# A minibinder against a Streptomycetaceae ATP-binding protein

The target is an ATP-binding protein from Streptomycetaceae, possibly just one domain of it. The site is mostly helical, with some strand and loop, and mixes charged and nonpolar side chains.

Target sequence: MGMDTVEAGRCRGRRPVPAQEESWTLSYRPEAPAEARRLTKEALRRWQVPAVTADGVLLVVSELVTNAFEYARPPIVLHVDRDRGTGQVRVEVTDGGPAPSVGEWAASCGDCEHGRGLTIVDQVASAHGDRWETGRATHWAELAPAA

The starting binder, 72 residues long: PPPPAASFRISKGRIVEISEETRQAIFAELRASGMPQLLAAIVRKHYPDVDDDDDDFQEFLHRLFLAFLRSQ

A model of the two together, with the target as the first chain:
């Protein structure tokens, strides 16, 4: 690795640290989950993520992005990164916070296990969680390498 | 009834209909694997003509996985 090859998204310059990451602002349209899956699949192929892990990541991306477009405000930003040392993949979806909430509706749509919230993330991800800021929420999940 | 190996239907690379027998076979295989991430690979084994890049395939996997969890 003598040549400086910087094509891991946003950085250029000195010898890069092993970073494989991409971020995309998704179109606020019904096709956004498909857009997210396509973009993620292309990135995972470039990073040579094993198929079993990539399949799990796509399920997680599908659920997080669909949930954001159903229940949150734009903008919706998808971030995916892979740790070269461990092979762990992390997915983050950042949105503009919950759409106008009603009590029962908001409670049933959070990360609750009883609805369609994060049921697949609970089963597939090794860890997941949320970050809350004024006017923004980030929903993240980590997938351990299968192999 | 016999295994539904030839009874599924694919239209334009989509899974249009899946028999209950095929669904239960997929669920049994997934349970035996202990690895939820294998759902897509298991489904591709049953439906090798499915278009992996088709958004409807990913939507089908999502709904199928939810049905699997309810069957537990």

All structures are models, and each effect on binding comes from a calculation rather than an experiment. Every mutant carries substitutions in the binder and is compared with the baseline, the best design up to that point.

## Helices 2 and 3 across the site

What do Ala41 to Ser and Arg44 to Lys, both in helix 2, do?

Result: Predicted affinity is lower. In the baseline, Arg44 forms a salt bridge with target Asp55, which Ala41 only grazes. Lysine keeps the charge but may bridge less well. The mutant cannot be placed reliably, so the cause is uncertain.

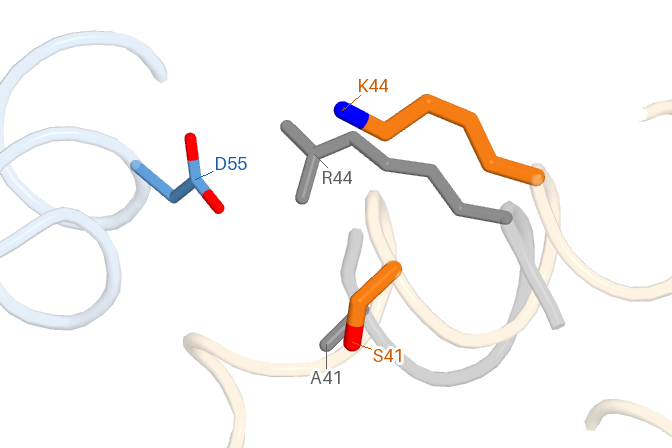
Arg44 to Lys and Ala41 to Ser near target Asp55, with old side chains gray, new ones orange and target residues blue. Throughout, dashed lines are the polar contacts of just the one model drawn; the description keeps to bonds found in a majority of the models.

How does the binder fare with His62 to Tyr and Phe65 to Leu in helix 3?

Result: Predicted affinity is much lower. Both original rings rest against target Ile120, and Phe65 also reaches target Val124. The smaller leucine may cover this greasy patch poorly, but no dependable model of the complex emerges.

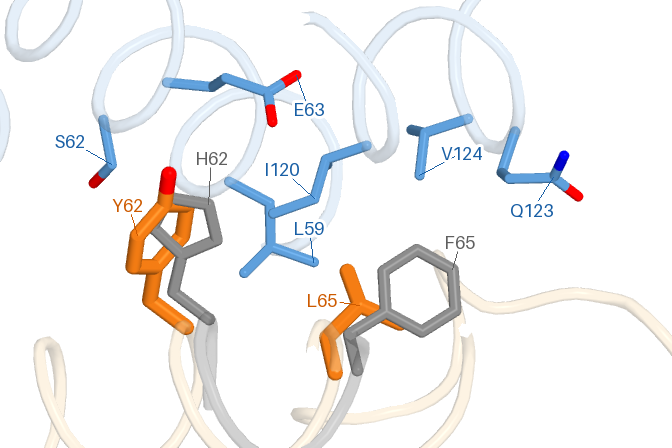
His62 to Tyr and Phe65 to Leu with target Ser62, Glu63, Ile120 and Val124.

What follows from Asp55 to Ala and Leu69 to Phe, at opposite ends of helix 3?

Result: The mutant has far lower predicted affinity. Alanine cannot keep binder Asp55's salt bridge to target Arg37, and phenylalanine may be too bulky where Leu69 meets target Thr119 and Gln123. With the binding position unresolved, either could be responsible.

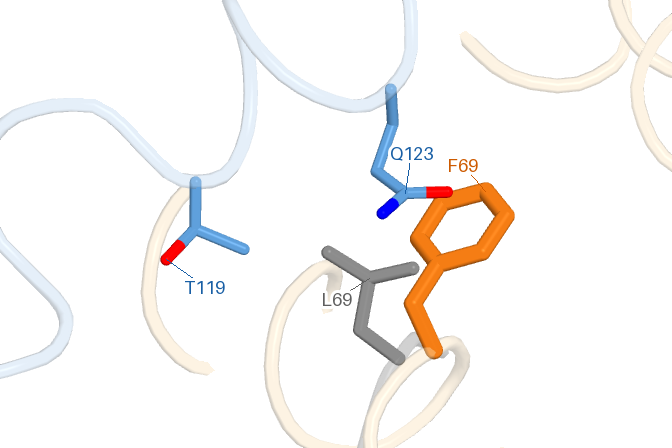
Leu69 to Phe beside target Thr119 and Gln123.

What happens with Gln37 to Arg in helix 2 and His62 to Tyr?

Result: Predicted affinity is much higher, and this mutant becomes the baseline. Gln37 lay against target Val52. The longer arginine reaches target Gly56, Val124 and Leu143 and donates hydrogen bonds to the backbone of target Val124 and Ala144. Tyr62 keeps histidine's contact with target Ile120 and adds target Ser62 and Glu63. Both broaden the interface, so neither can claim the gain alone.

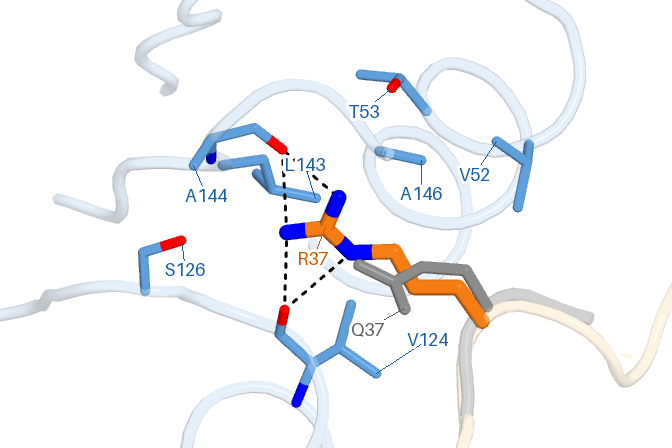
Gln37 to Arg among target Val52, Val124, Leu143 and Ala144.

## Helix 3 and the loops

What is the effect of Gln58 to Asp and Glu59 to Arg in helix 3?

Result: Predicted affinity drops far below the baseline. Gln58 only brushes target Arg37, Lys41 and Leu58, while Glu59 pairs with target Arg37. Reversing that charge removes the pairing, but the new contacts are too uncertain to establish a cause.

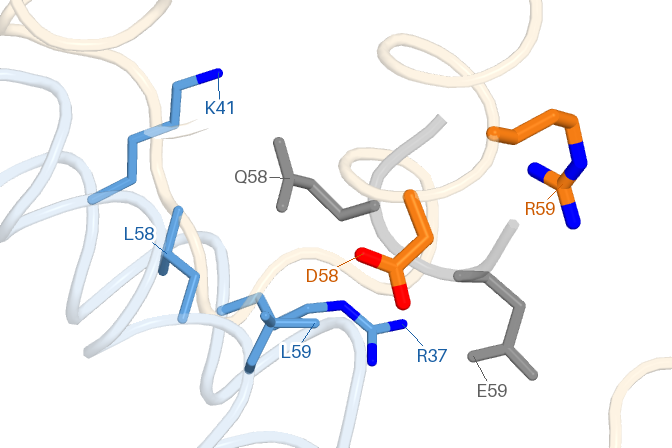
Gln58 to Asp and Glu59 to Arg, overlaid on the baseline's pose, near target Arg37, Lys41 and Leu58.

How do Tyr62 to His and Arg63 to Asp compare with the baseline?

Result: They give much lower predicted affinity. Histidine retains target Ile120 but gives up target Ser62 and Glu63. Binder Pro36 also loses target Gln123, and the Glu59 salt bridge disappears. Position 63 makes no lasting contact either way, so the smaller ring is the likelier cause, although the added negative charge may matter.

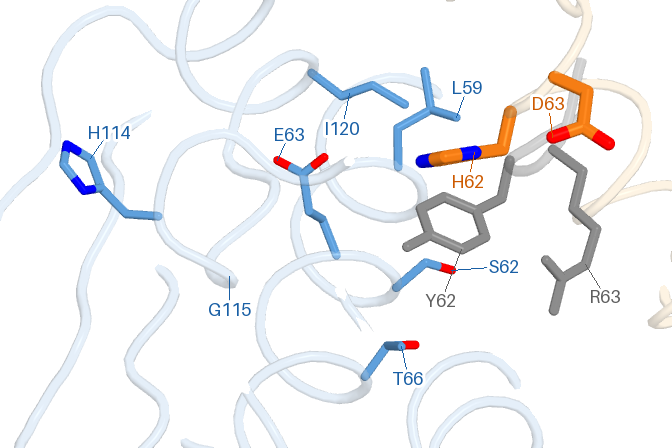
Tyr62 to His and Arg63 to Asp near target Ser62, Glu63 and Ile120.

What about Glu59 to Arg with Tyr62 to Phe?

Result: Predicted affinity is again much lower. The mutant loses the acid that pairs with target Arg37, along with the hydroxyl of the ring lying on target Ser62, Glu63 and Ile120. That hydroxyl may suit its partly polar surroundings, but there is no trustworthy pose to confirm it.

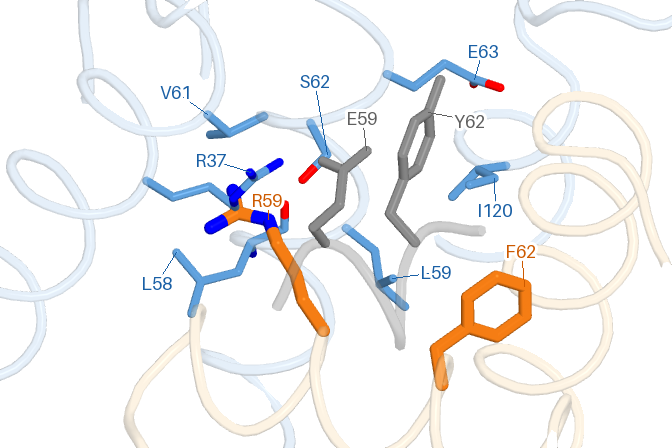
Tyr62 to Phe and Glu59 to Arg, overlaid on the baseline's pose, with target Arg37, Ser62, Glu63 and Ile120.

What comes of Asp53 to Ala, in the loop before helix 3, and Asp55 to Asn?

Result: Far lower affinity is predicted. Asp53 formed salt bridges with target Lys41 and Arg45, and binder Asp55 with target Arg37 while resting on target Ala34. The neutral replacements only skim the surface. This basic patch probably needs some opposing charge.

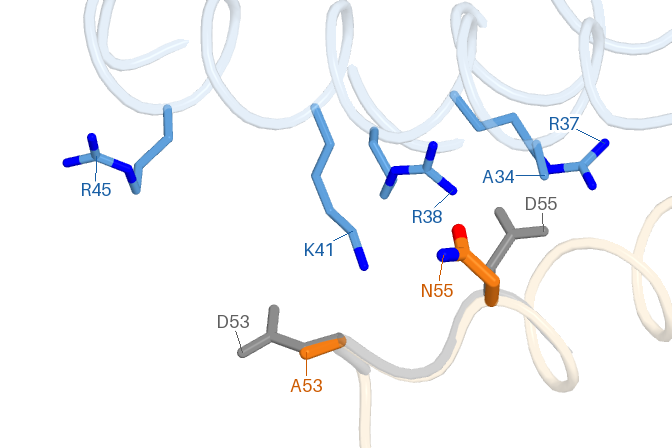
Asp55 to Asn and Asp53 to Ala facing target Ala34, Arg37, Lys41 and Arg45.

How does helix 3 respond to Gln58 to Glu, Glu59 to Asp and Tyr62 to Thr?

Result: The combination has much lower predicted affinity. Position 58 gains a charge, the acid that paired with target Arg37 is shortened, and threonine offers much less surface than the ring that covered target Ile120. The mutant has no well-defined placement, so these effects cannot be separated.

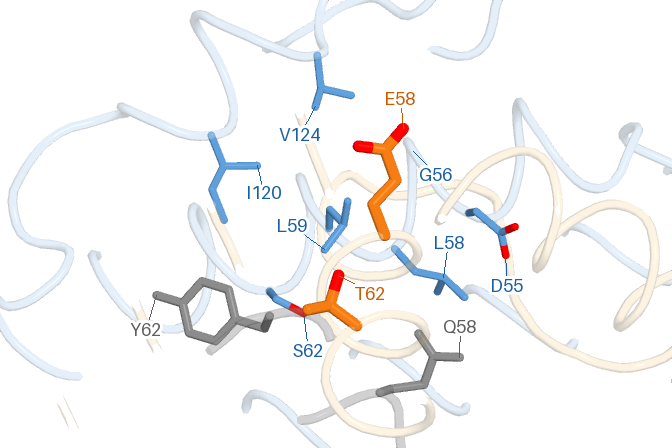
Tyr62 to Thr and Gln58 to Glu, overlaid on the baseline's pose, near target Leu58, Ser62 and Ile120.

What do Met35 to Asn, in the loop before helix 2, Asp56 to Ser and Glu59 to Arg do together?

Result: Predicted affinity is higher, and all three pass into the baseline. Asn35 now grazes target Val52, and position 56 still has no steady partner. Arg59 gives up the salt bridge and only brushes target Arg37. Elsewhere, binder Pro36 gains target Val124 and Gln58 settles against target Leu58, suggesting a small shift in fit. The Glu59 bridge is evidently dispensable here, so its loss need not explain the earlier declines.

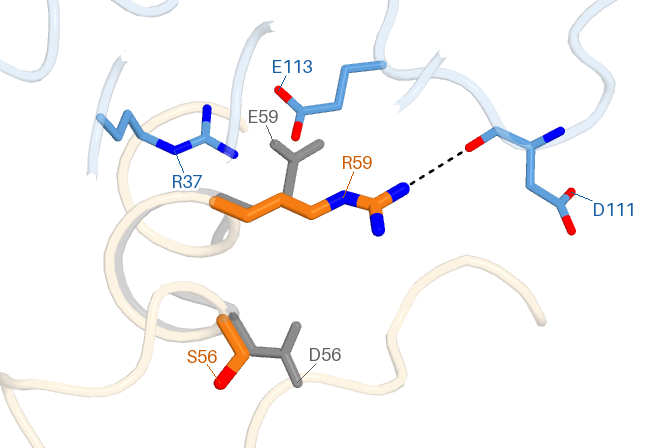
Glu59 to Arg and Asp56 to Ser near target Arg37, Asp111 and Glu113.

## The charged edge and outlying positions

What changes with Ser7 to Pro in a loop, Arg23 to Met in helix 1 and Asp53 to Glu?

Result: Predicted affinity is about the same, and the baseline stays. Positions 7 and 23 make no regular contact before or after. Glu53 keeps the salt bridge to target Arg45 but not the one to target Lys41, at no apparent cost.

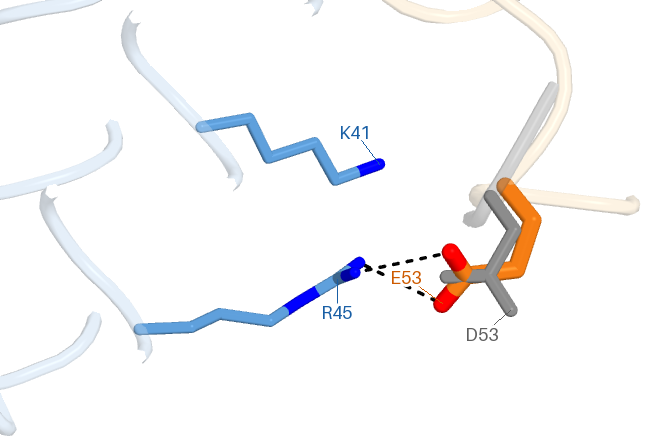
Asp53 to Glu beside target Lys41 and Arg45.

What is the outcome of Ala41 to Arg, Asp53 to Gly and Arg59 to His?

Result: Predicted affinity hardly moves, so these are not kept. Binder Arg41 loses alanine's faint contact with target Asp55, and His59, like arginine, just grazes target Arg37. Gly53 surrenders both salt bridges, and Gln58 slips off target Arg37, but binder Asp52 now pairs with target Lys41. One acid in this loop may be able to cover for another.

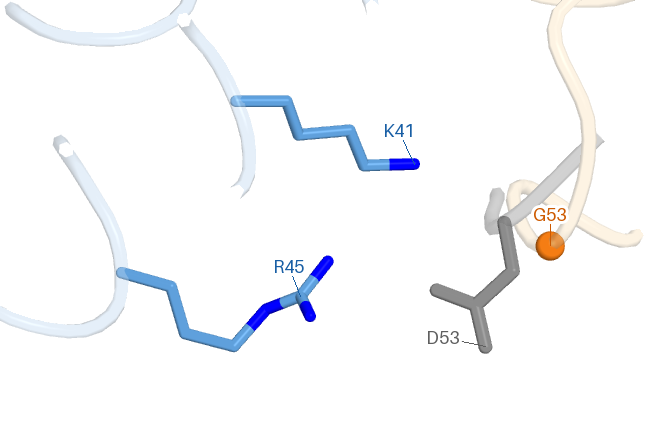
Asp53 to Gly near target Lys41 and Arg45.

How do Arg14 to Glu, in strand 2, and Gln58 to Asp affect the binder?

Result: The pair gives higher predicted affinity and is carried forward. Position 14 has no steady target contact in either form. Asp58 trades glutamine's packing on target Arg37 and Leu58 for a salt bridge with target Lys41, the most plausible source of the gain. Asp58 and Arg59 fared poorly together on an earlier baseline, so their value appears to depend on context.

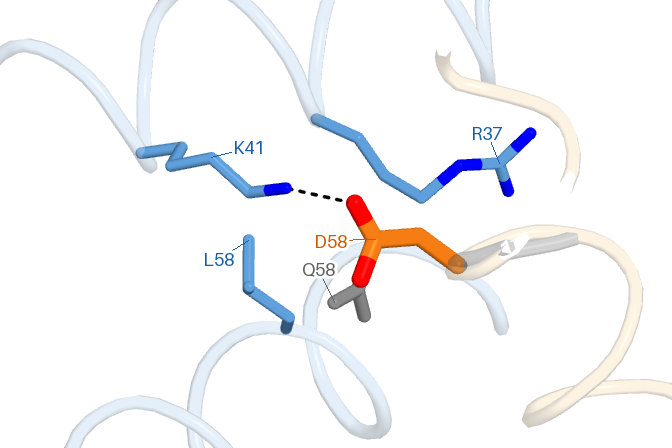
Gln58 to Asp with target Arg37, Lys41 and Leu58.

## Packing along helices 2 and 3

What do Leu38 to Val and Arg44 to Tyr do in helix 2?

Result: Predicted affinity ends up lower. The shorter valine scarcely reaches target Val52, which leucine sat against. Tyrosine loses the salt bridge to target Asp55 and finds no other partner. Both losses probably contribute.

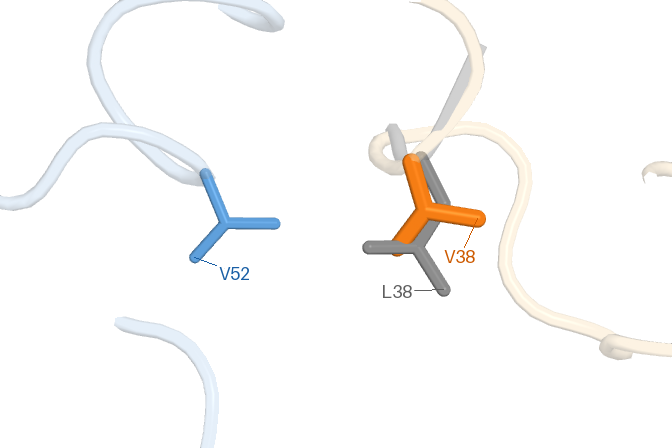
Leu38 to Val next to target Val52.

What happens with Asp55 to Tyr, Tyr62 to Gln and Leu69 to Ser?

Result: This mutant's predicted affinity is lower. Binder Tyr55 keeps target Ala34 and avoids a like-charge clash with target Glu113, but loses the bridge to target Arg37. Gln62 lets go of target Glu63 and hydrogen-bonds to target Thr66, while Ser69 swaps leucine's packing for a hydrogen bond to target Gln123. The Asp58 salt bridge and Leu66's contact with target Ile120 also vanish. The new hydrogen bonds seem not to repay these losses.

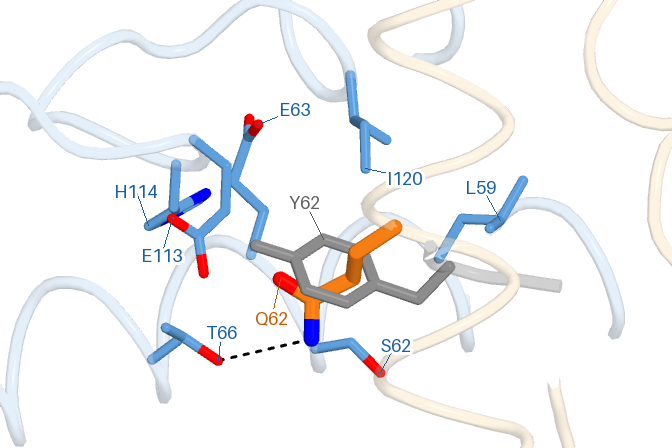
Tyr62 to Gln among target Ser62, Glu63, Thr66 and Ile120.

How does the binder take Leu38 to Ala, Ala40 to Gln and Leu69 to Ile?

Result: Its predicted affinity is much lower. Ala38 no longer reaches target Val52, and binder Pro36 comes away from target Gln123 and Val124. Gln40 adds a hydrogen bond to its existing neighbour, target Asp55, and Ile69 keeps leucine's three partners. Lost packing at the start of helix 2 is the likeliest explanation.

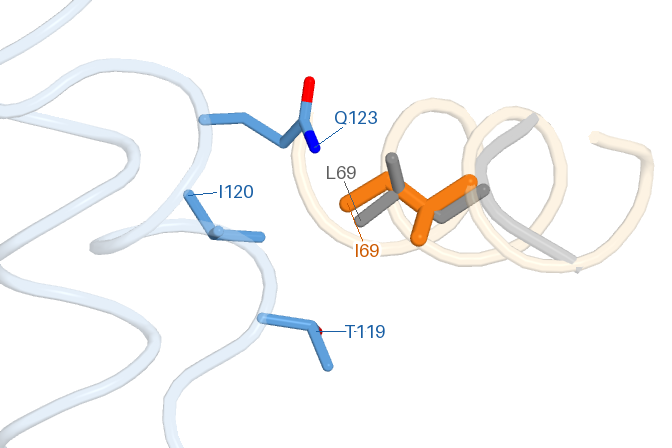
Leu69 to Ile against target Thr119, Ile120 and Gln123.

What results from Arg37 to Met and Ala40 to Lys?

Result: Predicted affinity is lower than the baseline's. Met37 touches target Val52, Thr53, Gly56 and Val124, but loses target Leu143, and its side chain cannot make arginine's hydrogen bonds to the target backbone. Lys40 rests on target Asp55 as alanine did, without forming a salt bridge. The missing hydrogen bonds probably matter most.

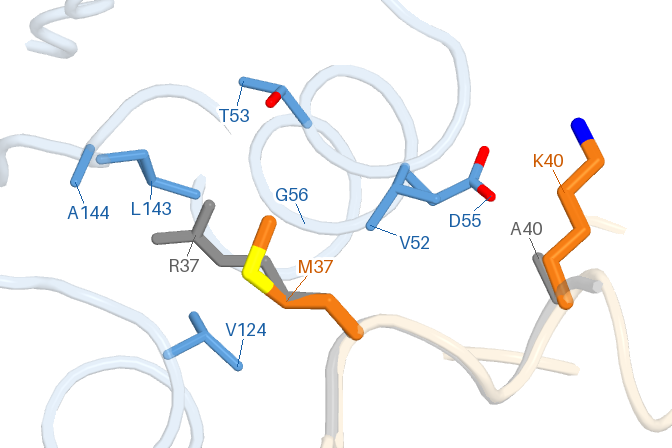
Arg37 to Met and Ala40 to Lys near target Val52, Asp55, Val124 and Ala144.

## The whole interface

The best design carries Arg14 to Glu, Met35 to Asn, Gln37 to Arg, Asp56 to Ser, Gln58 to Asp, Glu59 to Arg and His62 to Tyr. Its interface is modelled with confidence, and its predicted affinity is much higher than the starting binder's.

Its sequence: PPPPAASFRISKGEIVEISEETRQAIFAELRASGNPRLLAAIVRKHYPDVDDDDDSFDRFLYRLFLAFLRSQ

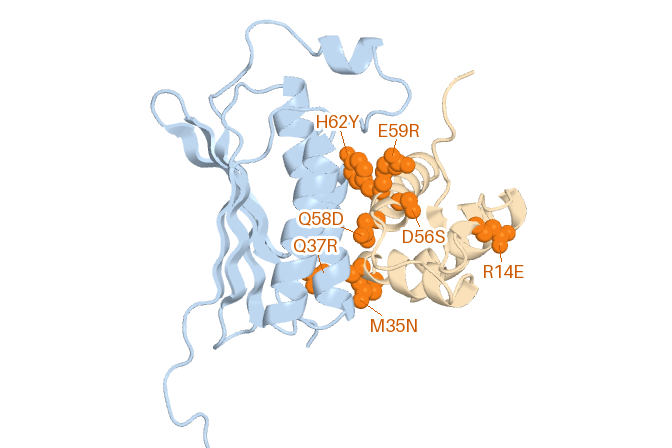
The final complex, with the target pale blue, the binder pale orange and side chains that differ from the start as orange spheres.

## What this target wants

On helix 2, the predictions favor arginine at binder position 37, long enough to reach target Leu143 and hydrogen-bond to the backbone of target Val124 and Ala144. Beside it, they favor Pro36 against target Gln123 and Val124, a full-sized leucine at 38 on target Val52, and Arg44 paired with target Asp55.

On helix 3, they favor tyrosine at 62, spanning target Ser62, Glu63 and Ile120, with nonpolar Phe65, Leu66 and Leu69 packed around target Ile120. The basic patch is best met by acids, with binder Asp55 facing target Arg37 and binder Asp58 facing target Lys41. Positions 53 and 59 appear more tolerant, depending on their neighbours.

The predictions argue against shrinking the side chains at 38, 62 or 65, neutralizing binder Asp55, replacing the arginines at 37 and 44, or trading nonpolar packing for isolated hydrogen bonds. Because every mutant combined substitutions, these preferences for individual positions remain inferences.